Biochemist: One leucine, on a loop of a polyketide cyclase from Gordonia, touches both helices of this 68-residue minibinder. The cyclase, possibly just one domain of it, is the target.

Target sequence: MPEASASVVIKLPADTVWEYCLVPEHVAALTPGVVGIASVSEGPTRVGTTWKGQMRALGRTVEWVGEFTRVDPAQGTEFTSTESPFGFTISATFDDARDGVRLTYRVHNDGVGGGAIGRIADALAIRAFQRSLAASARRLPRLVDEWAARR

Starting binder: EFAPDFSSMTKEELKELLLEFVAKYGDILFSDDDDDDDDDDDDDDEFFAELYVYLQTFAYYYRKVLNR

Predicted complex (target, then binder):
């Protein structure tokens, strides 16, 4: 199955970056193509916390629901779709870096089959997604720095 | 704008739509000459994100047509 990944170093403590990344509105701000992301769960983010989101898709709007399947404070998360036209799993890993934290996002999409046409669609989609994920990684340092400065 | 109703399309119509995407967007998707210093490419970021979601939705409905 194809997997896309992007990594970025942020010159802030891991706890600070962690706090930033677990707010749905912050994730929406760093994600191109998103209309909005909101938690449908109450309380702090934990295994089972459910988010919903809405994405633009070339004149369509696509909605998804997913849940956190792993929440390891300041170390990593895993988020898996539960209602979506396509299955996905996103993991985030926080590693020590020289002057801060290295954040790595990995996204795995379920293949949908469909023979040669399905494989062509998947190959196009993974190329587009790698560009989109890289854009999220480029947005993150500025957004988290700005947020940290004003809190 | 590529917003057809995939659920009402035949297998042949879906294949033709994909071929149109390859013709229009194949070069852009497989280009390696992006300039990282160009900060005014936010519209491209939005386009690639939208294209990803569109293609995954296409693939979902194409598989459903094959299972009929």
């Amino acid at each position: 199955m194809p997997e896309a990944s992007a990594s970025v170093v942020i010159k802030l403590p891991a706890d600070t970056v962690w706090e930033y990344c677990l707010v749905p509105e912050h994730v929406a701000a760093l994600t191109p193509g998103v209309v909005g992301i909101a938690s449908v769960s109450e309380g702090p983010t934990r295994v089972g916390t459910t988010w919903k989101g809405q994405m633009r898709a070339l004149g369509r709007t696509v909605e998804w629901v997913g849940e956190f399947t792993r929440v390891d404070p300041a170390q990593g998360t895993e988020f898996t779709s539960t209602e979506s036209p396509f299955g996905f799993t996103i993991s985030a890993t926080f590693d020590d870096a020289r002057d801060g934290v290295r954040l790595t996002y990995r996204v795995h999409n379920d293949g949908v089959g469909g023979g040669a046409i399905g494989r062509i669609a998947d190959a196009l989609a993974i190329r587009a997604f790698q560009r989109s994920l890289a854009a999220s990684a480029r947005r993150l340092p500025r957004l988290v720095d700005e947020w940290a400065a004003r809190r | 704008e590529f917003a057809p109703d995939f659920s009402s399309m035949t297998k042949e119509e879906l294949k033709e739509l994909l071929l149109e995407f390859v013709a229009k967007y194949g070069d852009i998707l497989f280009s390696d000459d992006d300039d990282d210093d160009d900060d005014d490419d936010d519209d491209d970021d939005e386009f690639f994100a939208e294209l990803y979601v569109y293609l995954q939705t296409f693939a979902y409905y194409y598989r459903k047509v094959l299972n009929r």

What is the evidence for each mutation's effect?

Structural biologist: Structures and effects on binding alike are computed from a model of the complex, not measured. That leucine is the target's Leu58, and the binder also lies along a target helix bearing Ile117, Leu124 and Arg127.

Biochemist: The first binder mutant combines E1Q, F30L and L51H. Glu1 has no steady partner, Phe30 packs against target Arg127, and Leu51 against Ala128.

Structural biologist: The modelled interface is about unchanged. Leu30 meets target Leu124 and hydrogen-bonds to Arg127 through its backbone, His51 lies against Leu58, and Gln1 grazes Gly59. Gains and losses may cancel.

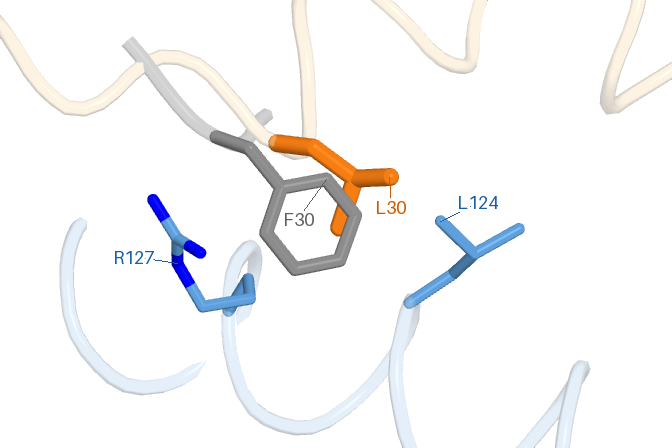
F30L beside target Leu124 and Arg127, with the old side chain gray, the new one orange and target residues blue. These views use one predicted model apiece and draw its polar contacts as dashes; only those that persist from model to model count as bonds in the text.

Biochemist: What about A3N with F30W? Ala3 brushes target Leu58 and Gly59, while Phe30 rests on Arg127.

Structural biologist: The modelled interface holds level. Asn3 hydrogen-bonds to target Arg60 and the Gly59 backbone, to no evident benefit. Trp30 still rests on Arg127, so a larger ring seems to add little.

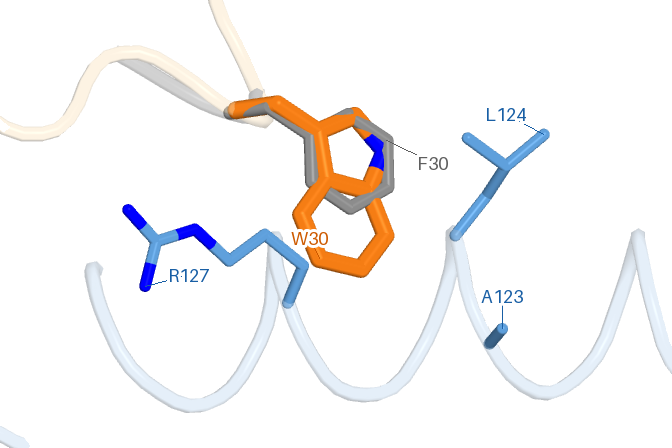
F30W with target Ala123, Leu124 and Arg127.

Biochemist: Next are F6L, E46S and L51K. Phe6 grazes target Arg60, and Leu51 touches Ala128. Glu46 contacts Pro32 and Gly33 and forms salt bridges with Arg56 and Arg139.

Structural biologist: Little changes in the modelled interface. Leu6 has no steady contact, and Ser46 and Lys51 only skim the target. Binder Asp45 picks up target Arg139, perhaps compensating for the lost bridges.

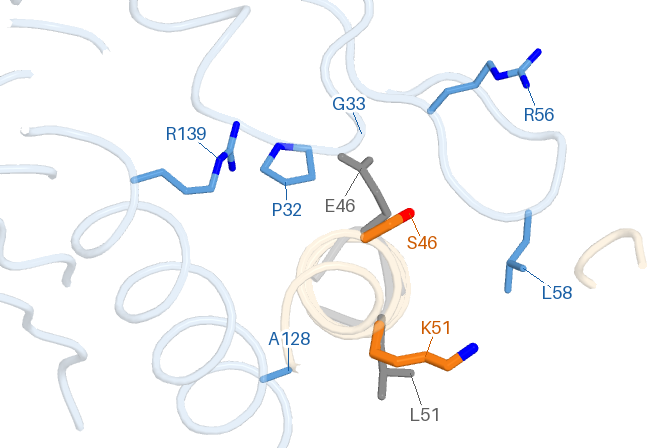
E46S and L51K with target Pro32, Arg56, Leu58, Ala128 and Arg139.

Biochemist: And S31A, Y52H and A59G? Ser31's backbone bonds to target Arg131, and Ala59 hardly touches anything. Tyr52 hydrogen-bonds to Asn109 amid Phe86, Ala125, Ala128 and Phe129.

Structural biologist: The modelled interface stays much the same. His52 keeps only target Ala128 and Phe129, while Ala31 and Gly59 make glancing contacts. Tyrosine's long reach appears dispensable.

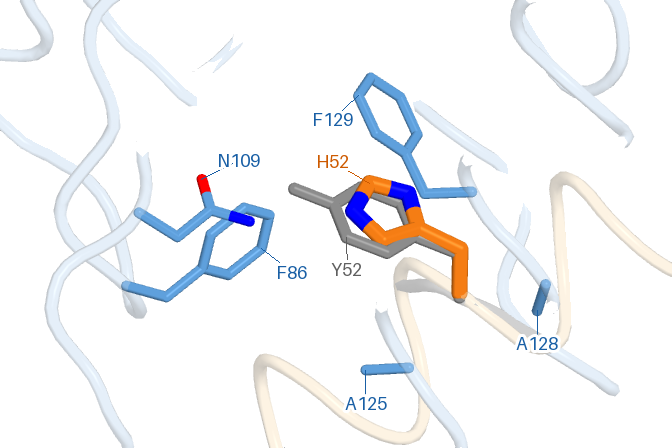
Y52H with target Phe86, Asn109, Ala125, Ala128 and Phe129.

Biochemist: Take V22F, L29W and T57A. Val22 skims target Ile120 and Leu124, and Thr57 skims Val62, Pro85 and Phe86. Leu29 sits against Leu124, Arg127 and Ala128.

Structural biologist: The modelled interface deteriorates, and the binder has no reliable placement. Bulky rings at 22 and 29 might crowd the target helix, but no single mutation can be blamed.

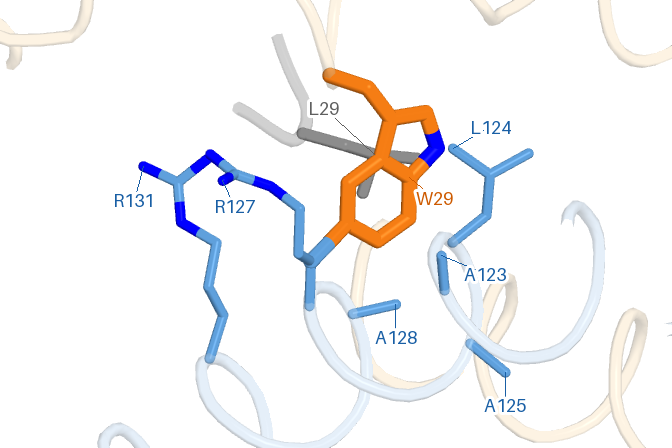
L29W with target Leu124, Arg127, Ala128 and Arg131.

Biochemist: How about F30Y and Y60R? Phe30 lies on target Arg127, and Tyr60 on Pro85.

Structural biologist: They leave the modelled interface about where it was. Tyr30 touches target Leu124 as well as Arg127, and the binder's Arg60 keeps Pro85 and bonds to its backbone. The added contacts bring no apparent advantage.

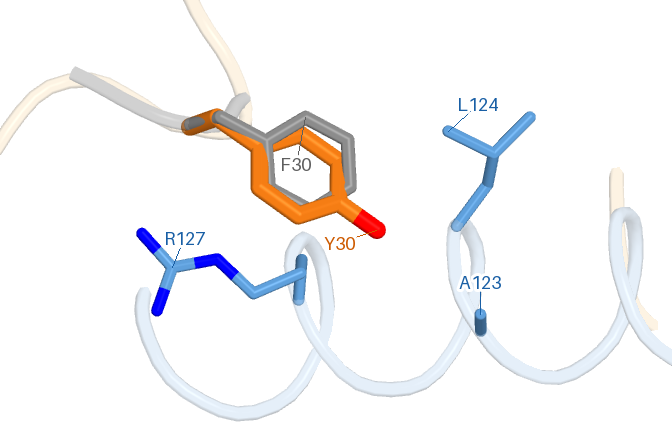
F30Y with target Ala123, Leu124 and Arg127.

Biochemist: Now F30L alone, replacing the ring that lies on target Arg127.

Structural biologist: The modelled interface improves, making this the current lead. Leu30 packs against target Leu124, with a backbone hydrogen bond to Arg127. Binder Phe21 also shifts onto Leu124, and Leu51 onto Leu58. A branched aliphatic side chain probably fits this greasy patch better than the rings. E1Q, L51H or both apparently masked that benefit earlier.

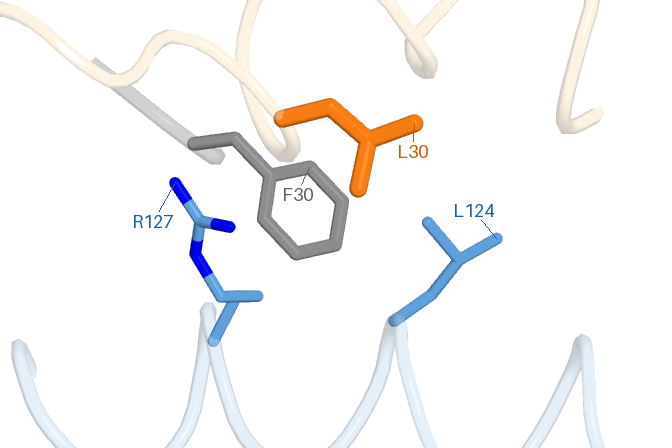
F30L with target Leu124 and Arg127.

Biochemist: On that lead come Y25M, L55K and F58L. Tyr25 touches target Leu58, Leu55 touches Leu124 and Ala125, and Phe58 covers Ile117 and Ala121.

Structural biologist: The modelled interface neither gains nor loses appreciably. The binder's Met25 and Leu58 have no steady partners, but Lys55 lies along target Ala121 and Ala125 and pairs with Asp122. That salt bridge may offset the lost packing.

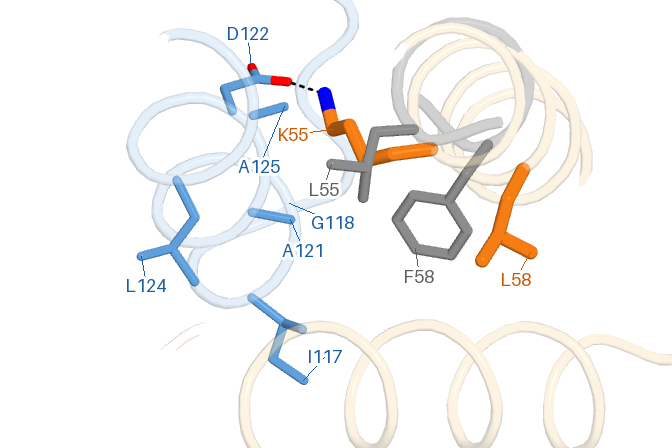
L55K and F58L with target Ile117, Ala121, Asp122, Leu124 and Ala125.

Biochemist: Consider F2L, F6Y and L29A. Phe2 has no steady contact, Phe6 leans on target Arg60, and Leu29 on Leu124 and Ala128.

Structural biologist: Here the modelled interface deteriorates, with no dependable pose. Alanine may be too short to fill leucine's place against the helix, though the other mutations could contribute.

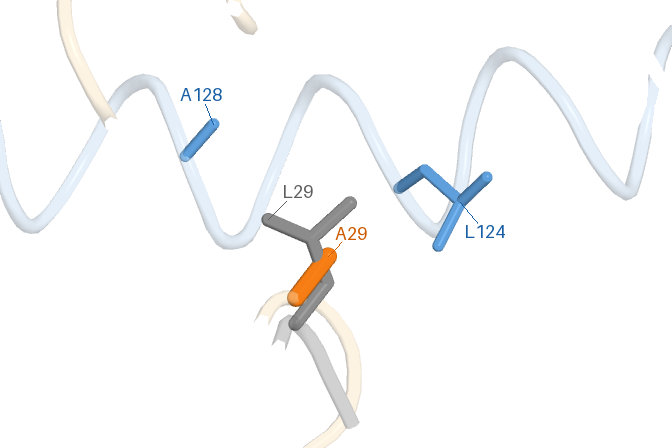
L29A with target Leu124 and Ala128.

Biochemist: Then L29D, L30V and R63T? Both leucines pack against target Leu124 and make backbone bonds to Arg127. Arg63 touches Val112 and bonds to the Gly111 backbone.

Structural biologist: The modelled interface deteriorates, leaving the docking uncertain. Aspartate on a hydrophobic patch is a plausible cause, but shortening residues 30 and 63 could also matter.

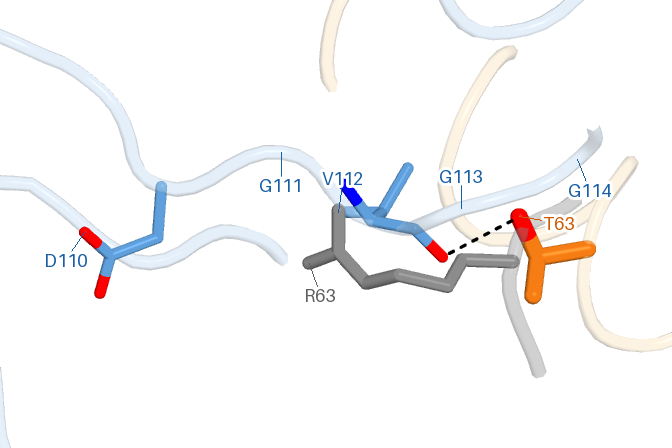
R63T with the target loop from Asp110 to Gly114.

Biochemist: What of A49Q, Y54E and L55R? Ala49 meets target Pro32, Tyr54 meets Leu58, and Leu55 meets Leu124 and Ala125.

Structural biologist: The modelled interface deteriorates sharply, and no trustworthy arrangement emerges. Glutamine may crowd target Pro32, and glutamate is a poor partner for Leu58. Lysine was tolerated at 55, so positive charge there is unlikely to be the whole explanation.

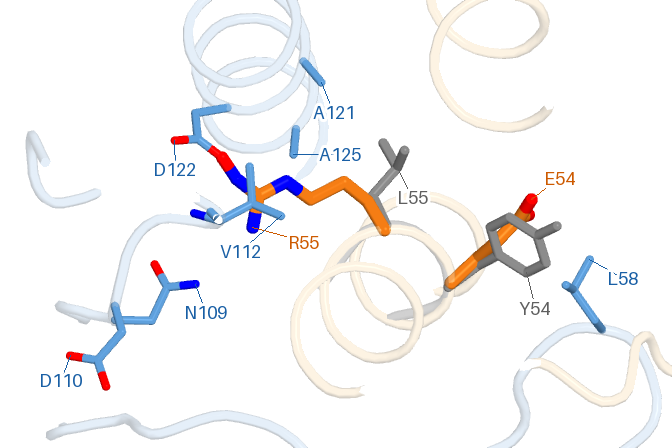
L55R and Y54E with target Leu58, Ala121, Asp122 and Ala125.

Biochemist: Next come L18F, L29I and Y52S. Leu18 touches target Ile117 and Ile120, and Leu29 touches Leu124 and Ala128. Tyr52 bonds to Asn109 and packs against Ala125, Ala128 and Phe129.

Structural biologist: The modelled interface improves greatly, and all three carry forward. Phe18 adds target Ala121, and Ile29 packs against Leu124 and Arg127. Ser52 keeps Ala128 and Phe129 and bonds to the Ala125 backbone, while binder Gln56 takes over Asn109. A small residue at 52 may let the helices sit closer, but the credit cannot be divided.

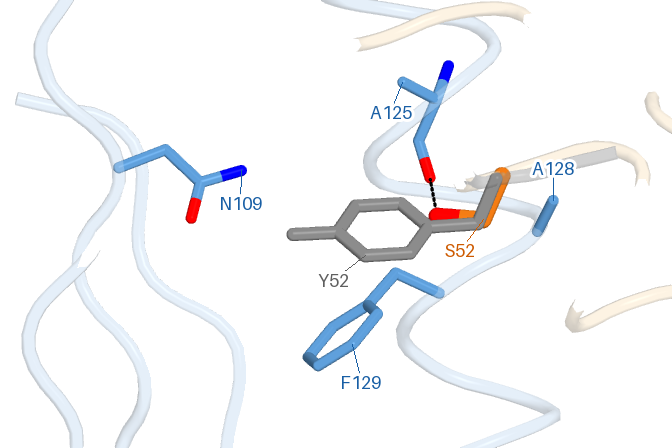
Y52S with target Asn109, Ala125, Ala128 and Phe129.

Biochemist: And P4V with T57L? Pro4's backbone bonds to target Arg60, and Thr57 contacts Pro85.

Structural biologist: With this pair the modelled interface improves, and it becomes the current lead. Val4 preserves the backbone bond, while Leu57 spans target Arg60 and Pro85. The longer hydrophobic side chain may fill that space better, although neither mutation is tested alone.

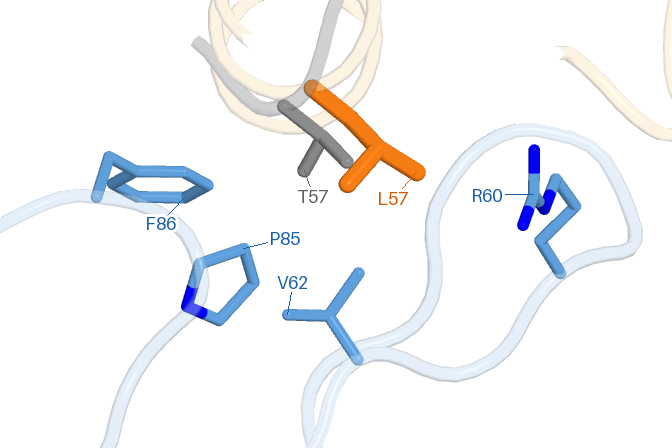
T57L with target Arg60, Val62, Pro85 and Phe86.

Biochemist: Now F48L, A49G and Y54F. Phe48 lies against target Ala128 and Arg131, Ala49 against Pro32, and Tyr54 against Ala57 and Leu58.

Structural biologist: The modelled interface improves, so these join the current lead. Leu48 keeps both partners, Gly49 only brushes the target, and Phe54 stays on Leu58. Binder Phe47 gains target Leu58, and Val53 gains Gly33. Less bulk may allow a snugger fit, despite some lost salt bridges.

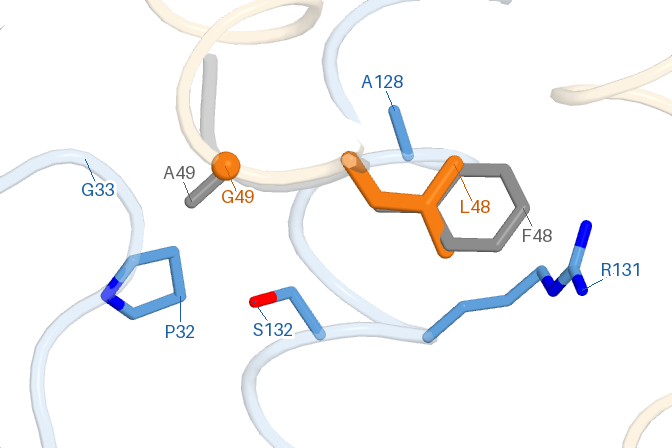
F48L and A49G with target Pro32, Gly33, Ala128, Arg131 and Ser132.

Biochemist: What about D39A and L51A? Asp39 has no steady partner, and Leu51 touches target Leu58.

Structural biologist: The modelled interface is essentially unaltered. Ala39 finds no partner either, and Ala51 just grazes target Leu58, which neighbouring binder rings probably cover well enough.

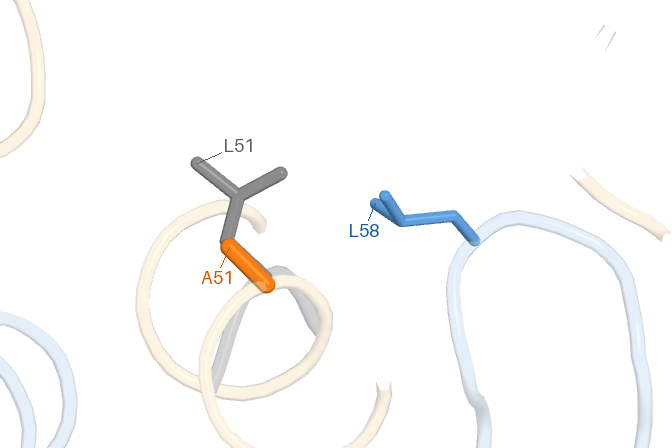
L51A with target Leu58.

Biochemist: And D38E? Asp38 sits in the binder's acidic loop, without a steady target contact.

Structural biologist: There is no real change in the modelled interface. Glu38 keeps the charge and likewise stays clear of the target.

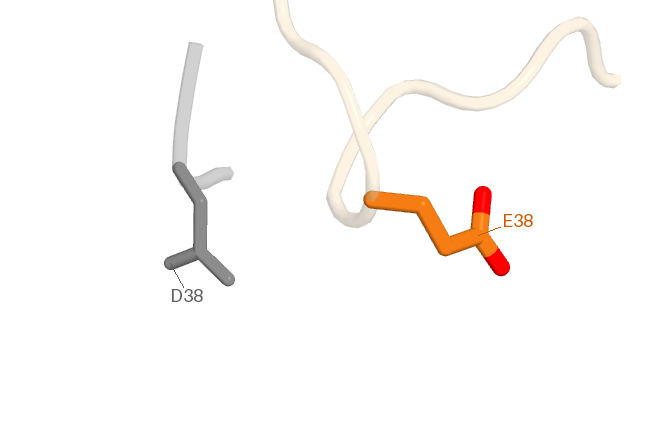
D38E, with the old binder overlaid on the new pose and no target residue near enough to draw.

Biochemist: Which design comes out best overall?

Structural biologist: The one carrying P4V, L18F, L29I, F30L, F48L, A49G, Y52S, Y54F and T57L. Its modelled interface is confidently placed and greatly improved over the start.

Final binder: EFAVDFSSMTKEELKELFLEFVAKYGDIILSDDDDDDDDDDDDDDEFLGELSVFLQLFAYYYRKVLNR

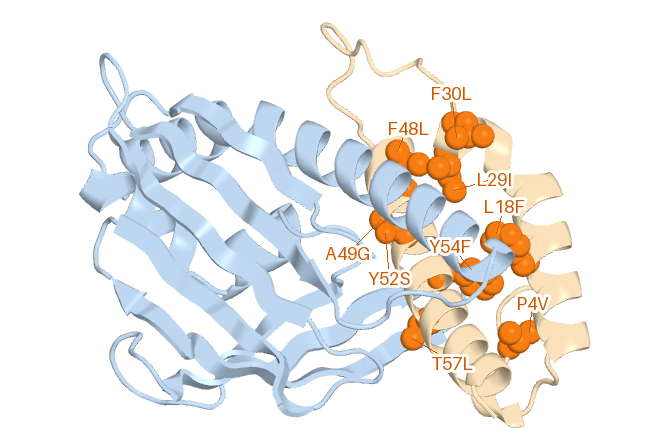
The whole final complex, with the target pale blue, the binder pale orange and side chains that differ from the start as orange spheres.

Biochemist: So what does this target want from a binder?

Structural biologist: The predictions favor hydrophobic packing along its helix. Binder Phe18 and Phe58 cover target Ile117 and Ala121, while Ile29, Leu30 and Leu55 gather around Leu124, and Leu48 meets Ala128. Leucine at 30 is the only gain traced to a single mutation. Binder rings at 21, 25, 47 and 54 surround target Leu58, and Leu57 and Tyr60 cover Pro85 and Phe86.

The best combinations keep binder positions 49 and 52 small. Polar anchoring comes from Gln56 to target Asn109, and from the binder backbone at 28 to 31 to Arg127 and Arg131. Position 51 tolerates variety, and the mutations at 38 and 39 make little difference.

The predictions argue against tryptophan, alanine or aspartate at 29, and against combining a larger residue at 49 with charges at 54 and 55, though each warning rests on mutants with several changes.